Interviewer: The target is the spermidine/putrescine-binding periplasmic protein from Pseudomonadota: MKAFSRRDCLQAMAAAAGMSALAMPGMSFAAQNLVVNTYGGRWEKFWRSDLMPTFMKAAGVETTLDVGLGKNFVANLRAAGVAKPPYSILMVNENIASLVRAEGYFEPIPAAKVPNLASVYPILRNAEDNGVRGIVSTIGIGYRKDLVKTPPKSWSDLWSNPEFKGKIGLYQIGNTAAMLFLLMTAKLYGGSQDAIDRAFTEIKKLLPFTQADWSGTLSTMLTRGDVTVAVIDFPEIVALQKKGVPVEMVVPTEGVLAFEQSFNVLKNAPAKEEAYKYLDFILRPDVQEMMAKEFFTSPTNTRSKLPSDLAKDVPVSGDRMKSIFQFDWAKVNPQVAAITDRWNREMK

The starting minibinder is: NPDYYTLEQFLQLHAATKRYLIRYYNRKMAAVAAASDDDSSSSDDDYGGSPAVQRLRSRLMREFRARIQRVDEAFEEIERKADRQ

Predicted structure:
């Protein structure tokens, strides 16, 4: 039988971990180095106050939370390399995930290890289950109901209704939502996401419009009346309504856009079995309902049920999830620098 | 009593040491979050609070990863010693 020196173990605890025998933790749960990420602000607060404690109770897994931005996570991943990734699971917007996936950092989710994957809407599952879009914030049209005479019904109303001239709020091109709007415009007016020249022609017809760097700036513009109609994520409109701002959200007849948080398993992930439990936990119908309550996200599990009051604040759920525009990001990502430069030249 | 641990005790101690580090750094990160006035809930990828908060988070994560690595290396060396006996 192997015998392990007690002195050497206690020295490792003291020297490597800074841990004394008096600080020895309980032995109730397996402690693997499960590292997951989230964003700052209310995302971090919700993960720490609600999500991580619920996961600990369900699975007995102590989880390390890395907090930052998509660009920081990608930079950390690239600096560490494929062999010893700094994350077990990486959550980023799908356009960023697609870029990193093409660079060889991710691997397919084994569906048998993540039972809730079978209940995710088909449009949110990637080829070979190489990642899954597990948190969705839908983007449509928000408008000031006190300042707009003819409420919009469709994306095409942004072009056809003269009362919106000079009153439209859009994201600037560095935001994922602006790229989504450009690709949608290519599809709607040019027949394909490949019709980038046509998308530029059509969006230029919306000039003058006001550009926002992020959702908070756009919300402020609506509140002040600097814009009366905006392309904006629905959770921001709900937040404004709860503050008493007279805004309404419109699910456009052609379909909706979405921020899609993709959950991706790293090749050589630490704590891989625990990572599958974490992913399965995120996809649980009740966890998706918790996030809808906190963030007004659209549940990604088909089994989620929203109370009627919450369903009013989450207008894209159930069968409406099919209306989310889908794009091939592998085709787009090589063009992003050129698209960005062109937008900055032409959309002044 | 004995000067040695069994394989089961050794594996449990390695796991417990890593669990201690995970809890320690989660508490430090939670304190940073609680001191922040950032209340954003945006799903877009361009907002993350102040640069000072981000630098502190990055420092704490580097420290955590370095300590986890040292713990793993130390316990692996103890295992190699046990294998040579």
């Amino acid at each position: 039988m192997k015998a392990f020196s007690r002195r050497d173990c206690l020295q490792a605890m003291a020297a490597a971990a800074g841990m004394s025998a008096l600080a020895m933790p309980g032995m109730s749960f397996a402690a693997q180095n499960l590292v997951v990420n989230t964003y700052g602000g209310r995302w971090e607060k919700f993960w720490r106050s609600d999500l991580m404690p619920t996961f600990m109770k369900a699975a007995g897994v102590e989880t390390t939370l890395d907090v930052g931005l998509g660009k920081n996570f990608v930079a950390n991943l690239r600096a560490a390399g494929v062999a010893k990734p700094p994350y077990s699971i990486l959550m980023v917007n799908e356009n960023i995930a697609s870029l990193v996936r093409a660079e060889g950092y991710f691997e397919p989710i084994p569906a048998a290890k993540v039972p809730n994957l079978a209940s995710v809407y088909p449009i949110l599952r990637n080829a070979e289950d190489n990642g899954v879009r597990g948190i969705v914030s839908t983007i449509g049209i928000g408008y000031r109901k006190d300042l707009v005479k003819t409420p919009p019904k469709s994306w095409s109303d942004l072009w056809s209704n003269p009362e919106f001239k000079g009153k439209i709020g859009l994201y600037q091109i560095g935001n994922t939502a602006a790229m989504l709007f450009l690709l949608m415009t290519a599809k709607l007016y040019g027949g394909s996401q490949d019709a980038i020249d046509r998308a530029f022609t059509e969006i230029k017809k919306l000039l003058p419009f006001t550009q926002a760097d992020w959702s908070g700036t756009l919300s402020t513009m609506l509140t002040r009346g600097d814009v009366t109609v905006a392309v904006i994520d629905f959770p921001e409109i709900v937040a404004l309504q709860k503050k008493g701002v007279p805004v309404e959200m419109v699910v456009p007849t052609e379909g909706v856009l979405a921020f899609e948080q993709s959950f991706n398993v790293l090749k050589n992930a630490p704590a891989k079995e625990e990572a599958y439990k974490y992913l399965d936990f995120i996809l649980r119908p009740d966890v998706q309902e918790m996030m809808a309550k906190e963030f007004f996200t659209s549940p990604t599990n088909t089994r989620s049920k929203l109370p009627s009051d919450l369903a009013k604040d989450v207008p894209v759920s159930g069968d409406r999830m099919k209306s989310i525009f889908q794009f091939d990001w592998a085709k787009v990502n090589p063009q992003v620098a050129a698209i960005t430069d062109r937008w900055n030249r032409e959309m002044k | 009593n004995p000067d040695y641990y069994t394989l089961e005790q050794f594996l449990q101690l390695h796991a417990a040491t890593k669990r201690y580090l995970i809890r320690y750094y989660n508490r430090k990160m939670a304190a940073v979050a609680a001191a922040s006035d950032d209340d954003s809930s945006s799903s877009d990828d361009d907002y993350g609070g102040s640069p000072a908060v981000q630098r502190l988070r990055s420092r704490l994560m580097r420290e955590f990863r370095a300590r986890i690595q040292r713990v793993d290396e130390a316990f692996e060396e103890i295992e190699r010693k046990a294998d040579r006996q």

All structures and binding effects here are computed predictions, not measurements.

The first design changes binder aspartate 38 to glycine and serine 40 to leucine. What happens?

Designer: In the binder's central loop, Asp38 hydrogen-bonds to target Gly41 and Lys45, while Ser40 bonds to target Arg42 and touches Trp214. The design is predicted to bind worse. Neither replacement holds a contact, and neighboring bonds to target Trp43 disappear, suggesting a disturbed loop shape.

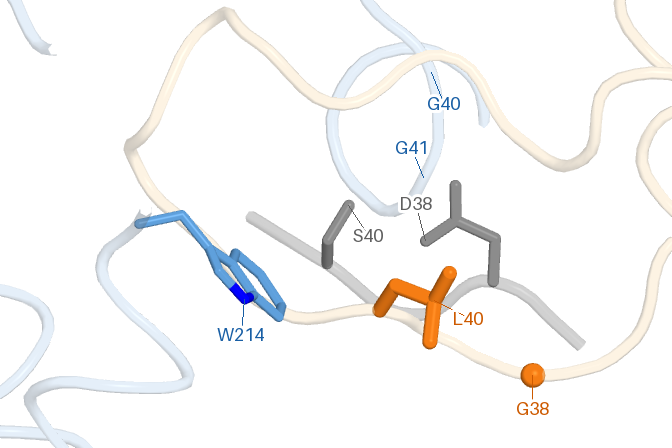
Aspartate 38 to glycine and serine 40 to leucine near target Gly40, Gly41 and Trp214, with old side chains gray, new ones orange and target residues blue. Each close-up shows one of several predicted models, with close polar atoms joined by dashes; the description keeps to bonds found in a majority of the models.

Interviewer: What about binder leucine 7 to arginine and phenylalanine 64 to threonine?

Designer: Leu7, in the first helix, touches target Phe4; Phe64, in the second, meets target Asn33 and Thr64. Predicted binding is worse. Arg7 still reaches Phe4, but the new threonine has no stable partner, so lost aromatic packing may contribute.

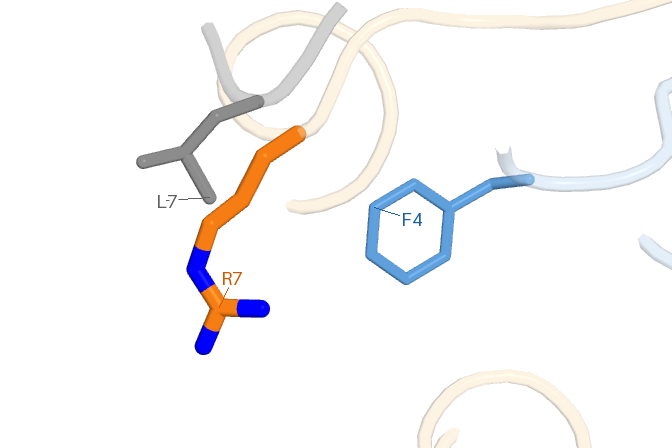
Leucine 7 to arginine beside target Phe4.

Interviewer: And leucine 7 to tyrosine with aspartate 39 to glutamine?

Designer: Leu7 rests on target Phe4, and loop residue Asp39 on target Arg42. This pair is predicted to bind worse. Tyr7 keeps its contact, but Gln39 lets go and nearby backbone bonds vanish. The negative charge may help position the loop beside the arginine.

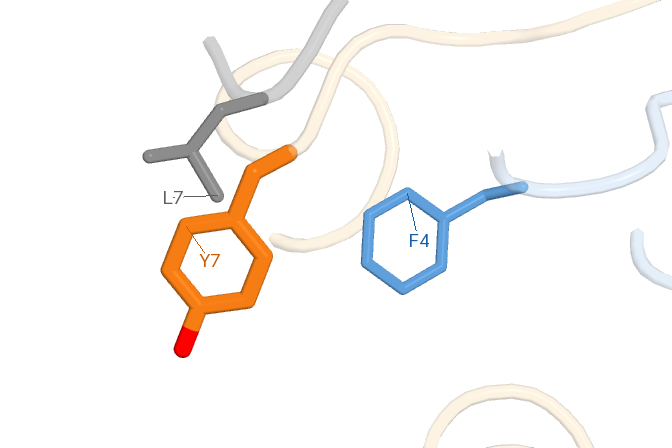
Leucine 7 to tyrosine beside target Phe4.

Interviewer: How about methionine 61 to phenylalanine and isoleucine 78 to valine?

Designer: Both sit in the second helix, Met61 against target Thr64 and Asp66, Ile78 against target Phe4, Asp8 and Cys9. The design is predicted to bind better and becomes the parent sequence. Phe61 reaches target Val35, Asp66, Asn76, Pro86 and Tyr87, while Val78 loses Phe4. The ring plausibly fills a partly hydrophobic pocket, though neither mutation is tested alone.

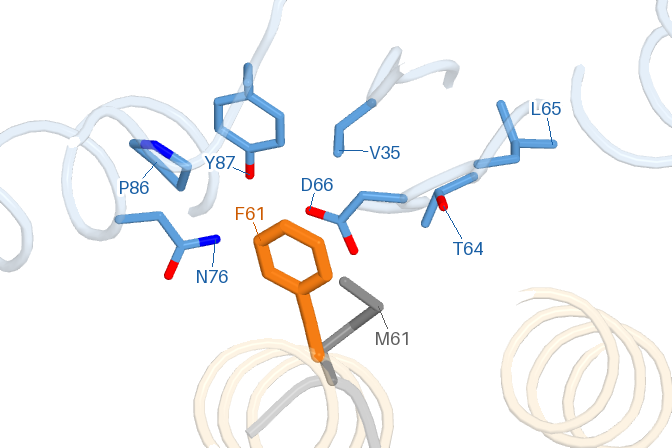
Methionine 61 to phenylalanine among target Val35, Asp66, Pro86 and Tyr87.

Interviewer: What follows from serine 43 to glycine and glutamine 54 to asparagine?

Designer: Loop residue Ser43 touches target Trp43 and hydrogen-bonds to Ser137, Asn93 and Gln261. Gln54, in the second helix, grazes target Gly68, Leu69 and Asn72. Predicted binding is better, so both mutations join the parent sequence. Gly43 keeps the backbone bonds to Asn93 and Gln261, Asn54 stays peripheral, and binder Ser42 gains a bond to target Asp233. Glycine's flexibility may help the loop settle, but its effect isn't isolated.

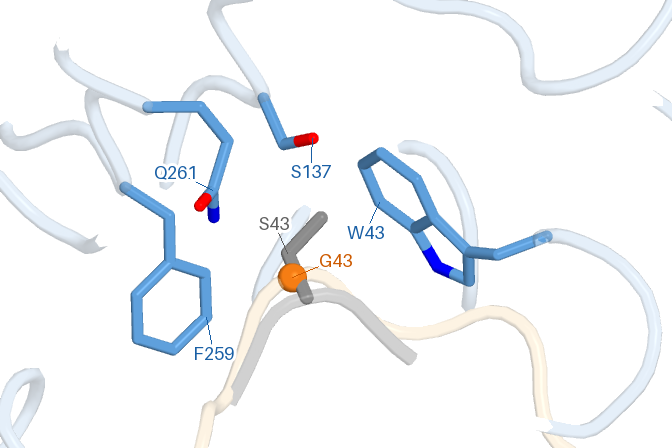
Serine 43 to glycine near target Trp43, Ser137, Phe259 and Gln261.

Interviewer: Next, proline 2 to threonine and asparagine 26 to isoleucine?

Designer: Pro2, in the binder's opening loop, bonds through its backbone to target Arg6. Asn26, in the first helix, bonds to the backbone of target Thr63 and Leu65. This design is predicted to bind far worse. No reliable placement emerges, so its contacts are unknown. Isoleucine's side chain cannot hydrogen-bond to that strand, which may matter.

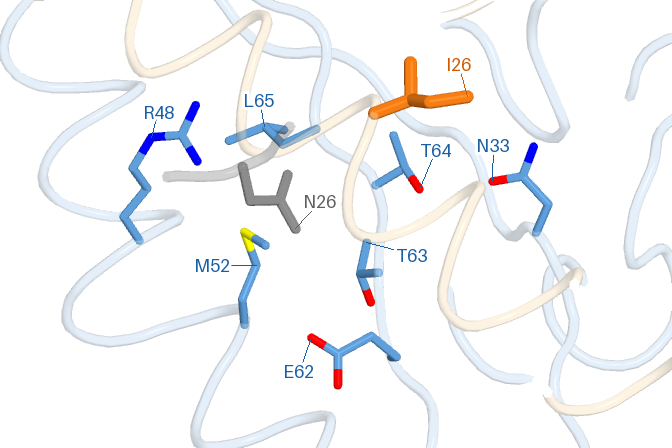
Asparagine 26 to isoleucine, overlaid on the parent's pose near target Thr63, Thr64 and Leu65.

Interviewer: What of tyrosine 25 to valine and phenylalanine 75 to leucine?

Designer: Tyr25, in the first helix, lies against target Thr64 and bonds to Leu65's backbone. Phe75, in the second, covers target Ala12 and Met13. The prediction is worse binding. Val25 only brushes Thr64, and Leu75 hardly reaches Met13; both are probably too small.

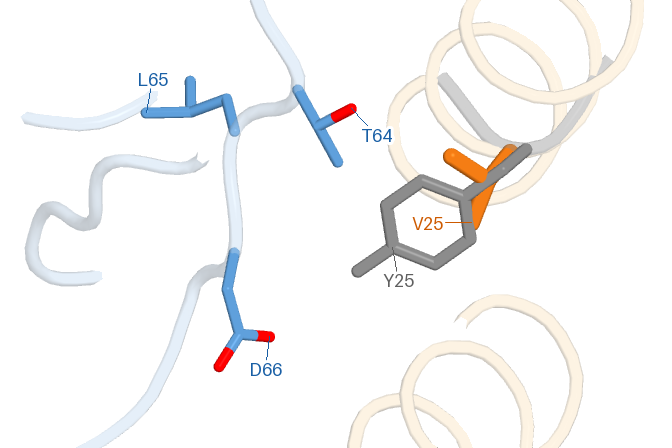
Tyrosine 25 to valine beside target Thr64, Leu65 and Asp66.

Interviewer: And alanine 82 to phenylalanine with aspartate 83 to asparagine?

Designer: At the second helix's end, Ala82 touches target Phe4 and Asp83 forms a salt bridge with target Lys2. Predicted binding is about the same, and the parent sequence stays. Phe82 spreads over target Lys2, Ala3 and Phe4, while Asn83 loses the bridge, so the effects may cancel.

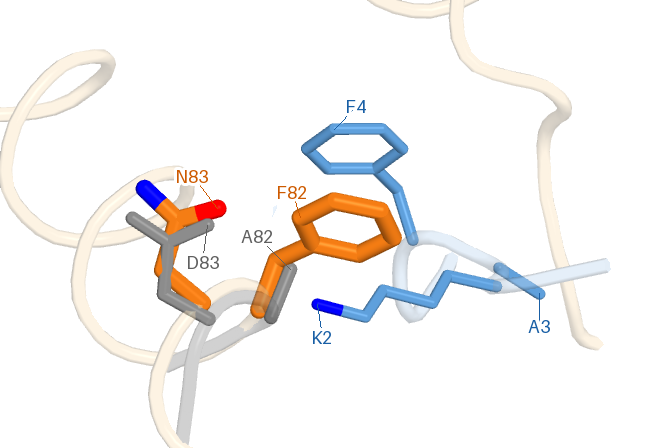
Alanine 82 to phenylalanine and aspartate 83 to asparagine beside target Lys2, Ala3 and Phe4.

Interviewer: How do phenylalanine 61 to tyrosine and phenylalanine 64 to asparagine fare?

Designer: Phe61 sits among target Val35, Asp66, Pro86 and Tyr87, and Phe64 touches target Thr64. The design is predicted to bind far worse, and the binder shifts. Tyr61 hydrogen-bonds to Asp66 and Tyr87 but leaves Val35 and Pro86; Asn64 holds nothing steadily. The polar bonds apparently cannot replace the lost packing.

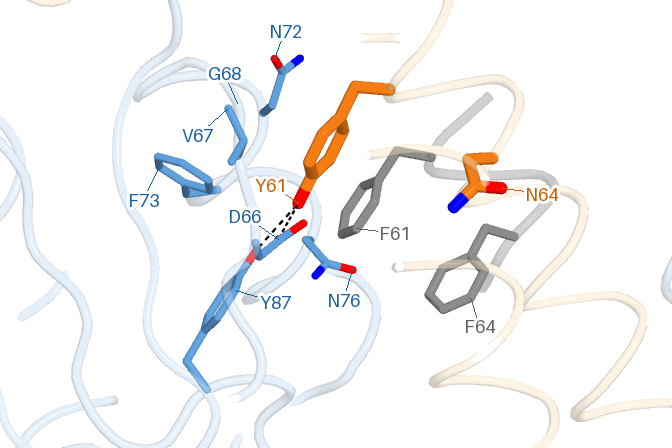
Phenylalanine 61 to tyrosine and phenylalanine 64 to asparagine, with target Asp66, Asn72 and Tyr87.

Interviewer: Then arginine 57 to threonine and phenylalanine 64 to leucine?

Designer: Arg57, in the second helix, forms a salt bridge with target Glu44 and touches Val67; Phe64 meets target Thr64. Binding is predicted to be far worse. Thr57 and Leu64 scarcely reach Glu44 and Thr64, respectively. Lost charge pairing and looser packing could both contribute.

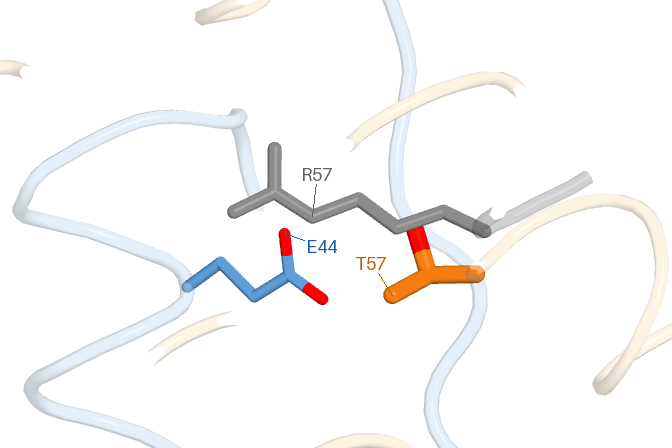
Arginine 57 to threonine near target Glu44, with the old binder overlaid on the new pose.

Interviewer: What about phenylalanine 61 to glutamine and glutamate 79 to lysine?

Designer: Phe61 occupies its pocket, while Glu79, farther along that helix, pairs with target Lys2 and touches Phe4. This one is predicted to bind worse. Gln61 trades the pocket for a bond to target Val67's backbone, and Lys79 puts positive charge near Lys2. The vacated pocket and repulsion are both plausible causes.

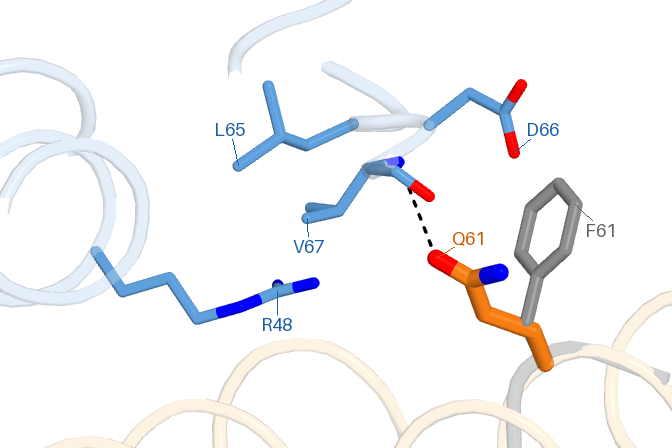
Phenylalanine 61 to glutamine near target Asp66 and Val67, with the old binder overlaid on the new pose.

Interviewer: And tyrosine 47 to phenylalanine with phenylalanine 61 to leucine?

Designer: Loop residue Tyr47 leans on target Trp214, and Phe61 contacts target Val35, Asp66, Pro86 and Tyr87. Far worse binding is predicted. Phe47 adds target Gly174, Asn175 and Asp213, but Leu61 merely skims target Asn72. Hydrophobicity alone seems insufficient at 61, although the loop mutation may share responsibility.

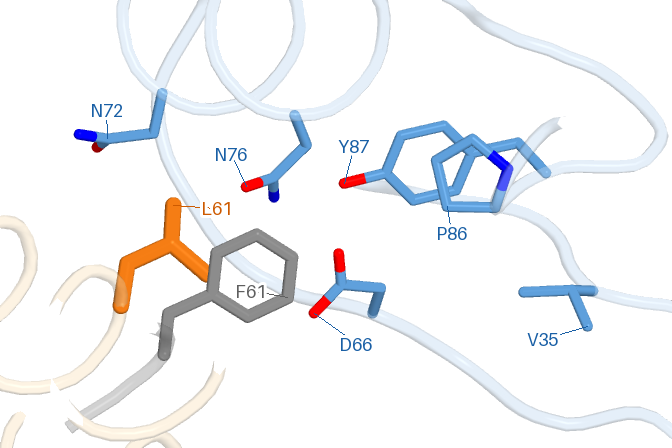
Phenylalanine 61 to leucine near target Val35, Asn72, Pro86 and Tyr87.

Interviewer: What do alanine 15 to asparagine and tyrosine 20 to phenylalanine do?

Designer: In the first helix, Ala15 touches target Ala31 and Tyr20 touches target Met19. Predicted binding is essentially unchanged, so neither is kept. Both contacts persist, suggesting that the hydroxyl is dispensable and position 15 has room.

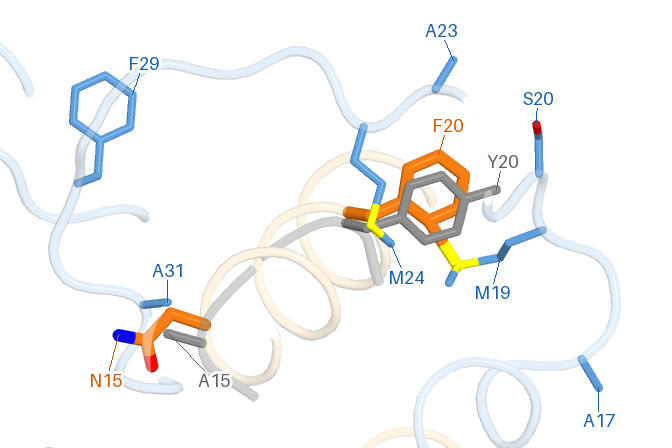
Alanine 15 to asparagine and tyrosine 20 to phenylalanine near target Ala31 and Met19.

Interviewer: How about methionine 29 to threonine and serine 40 to glycine?

Designer: Met29, in the first helix, contacts target Val67, and Ser40 shares a backbone bond with target Arg42. The pair is predicted to bind worse. Thr29 bonds to target Arg48, but Gly40 only grazes target Gly41, and its neighbors lose contacts with target Arg42 and Trp43. As with leucine here, replacing serine may unsettle the loop.

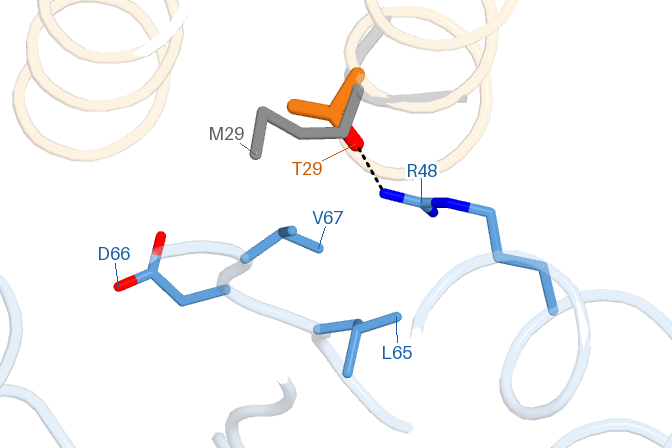
Methionine 29 to threonine near target Arg48 and Val67.

Interviewer: And phenylalanine 10 to tyrosine with aspartate 83 to phenylalanine?

Designer: Phe10, in the first helix, touches target Phe4 and Cys9; Asp83 pairs with target Lys2. The design is predicted to bind about as well, and the parent sequence stands. Tyr10 retains only Phe4, and Phe83 lies against Lys2. That salt bridge again looks replaceable.

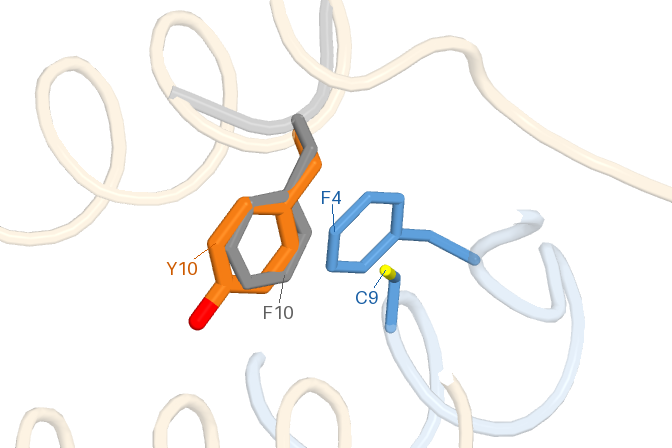
Phenylalanine 10 to tyrosine beside target Phe4 and Cys9.

Interviewer: Which design comes out best overall?

Designer: The one combining methionine 61 to phenylalanine, isoleucine 78 to valine, serine 43 to glycine and glutamine 54 to asparagine. It is predicted to bind far better than the start, with a confidently modelled interface: NPDYYTLEQFLQLHAATKRYLIRYYNRKMAAVAAASDDDSSSGDDDYGGSPAVNRLRSRLFREFRARIQRVDEAFEEVERKADRQ

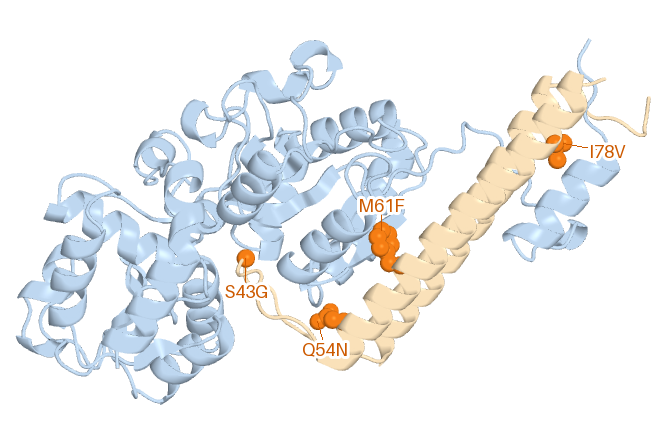
The final complex, with the target pale blue, the binder pale orange and the mutated side chains as orange spheres.

Interviewer: What does this target want from a binder?

Designer: The predictions favor phenylalanine at binder position 61, against target Val35, Pro86 and Tyr87; designs with methionine, tyrosine, glutamine or leucine there all fare worse. Along the target strand around Thr64, they favor the binder's aromatic Tyr25 and Phe64 and hydrogen-bonding Asn26, with positive Arg57 facing target Glu44. In the binder's loop, they favor keeping Asp38, Asp39 and Ser40, with glycine at 43.

Binder positions 10, 15, 20, 82 and 83 appear more tolerant. Because the mutations come in pairs, these preferences are inferences, but they argue against shrinking the aromatic contacts, disturbing the loop's backbone bonds or placing positive charge beside target Lys2.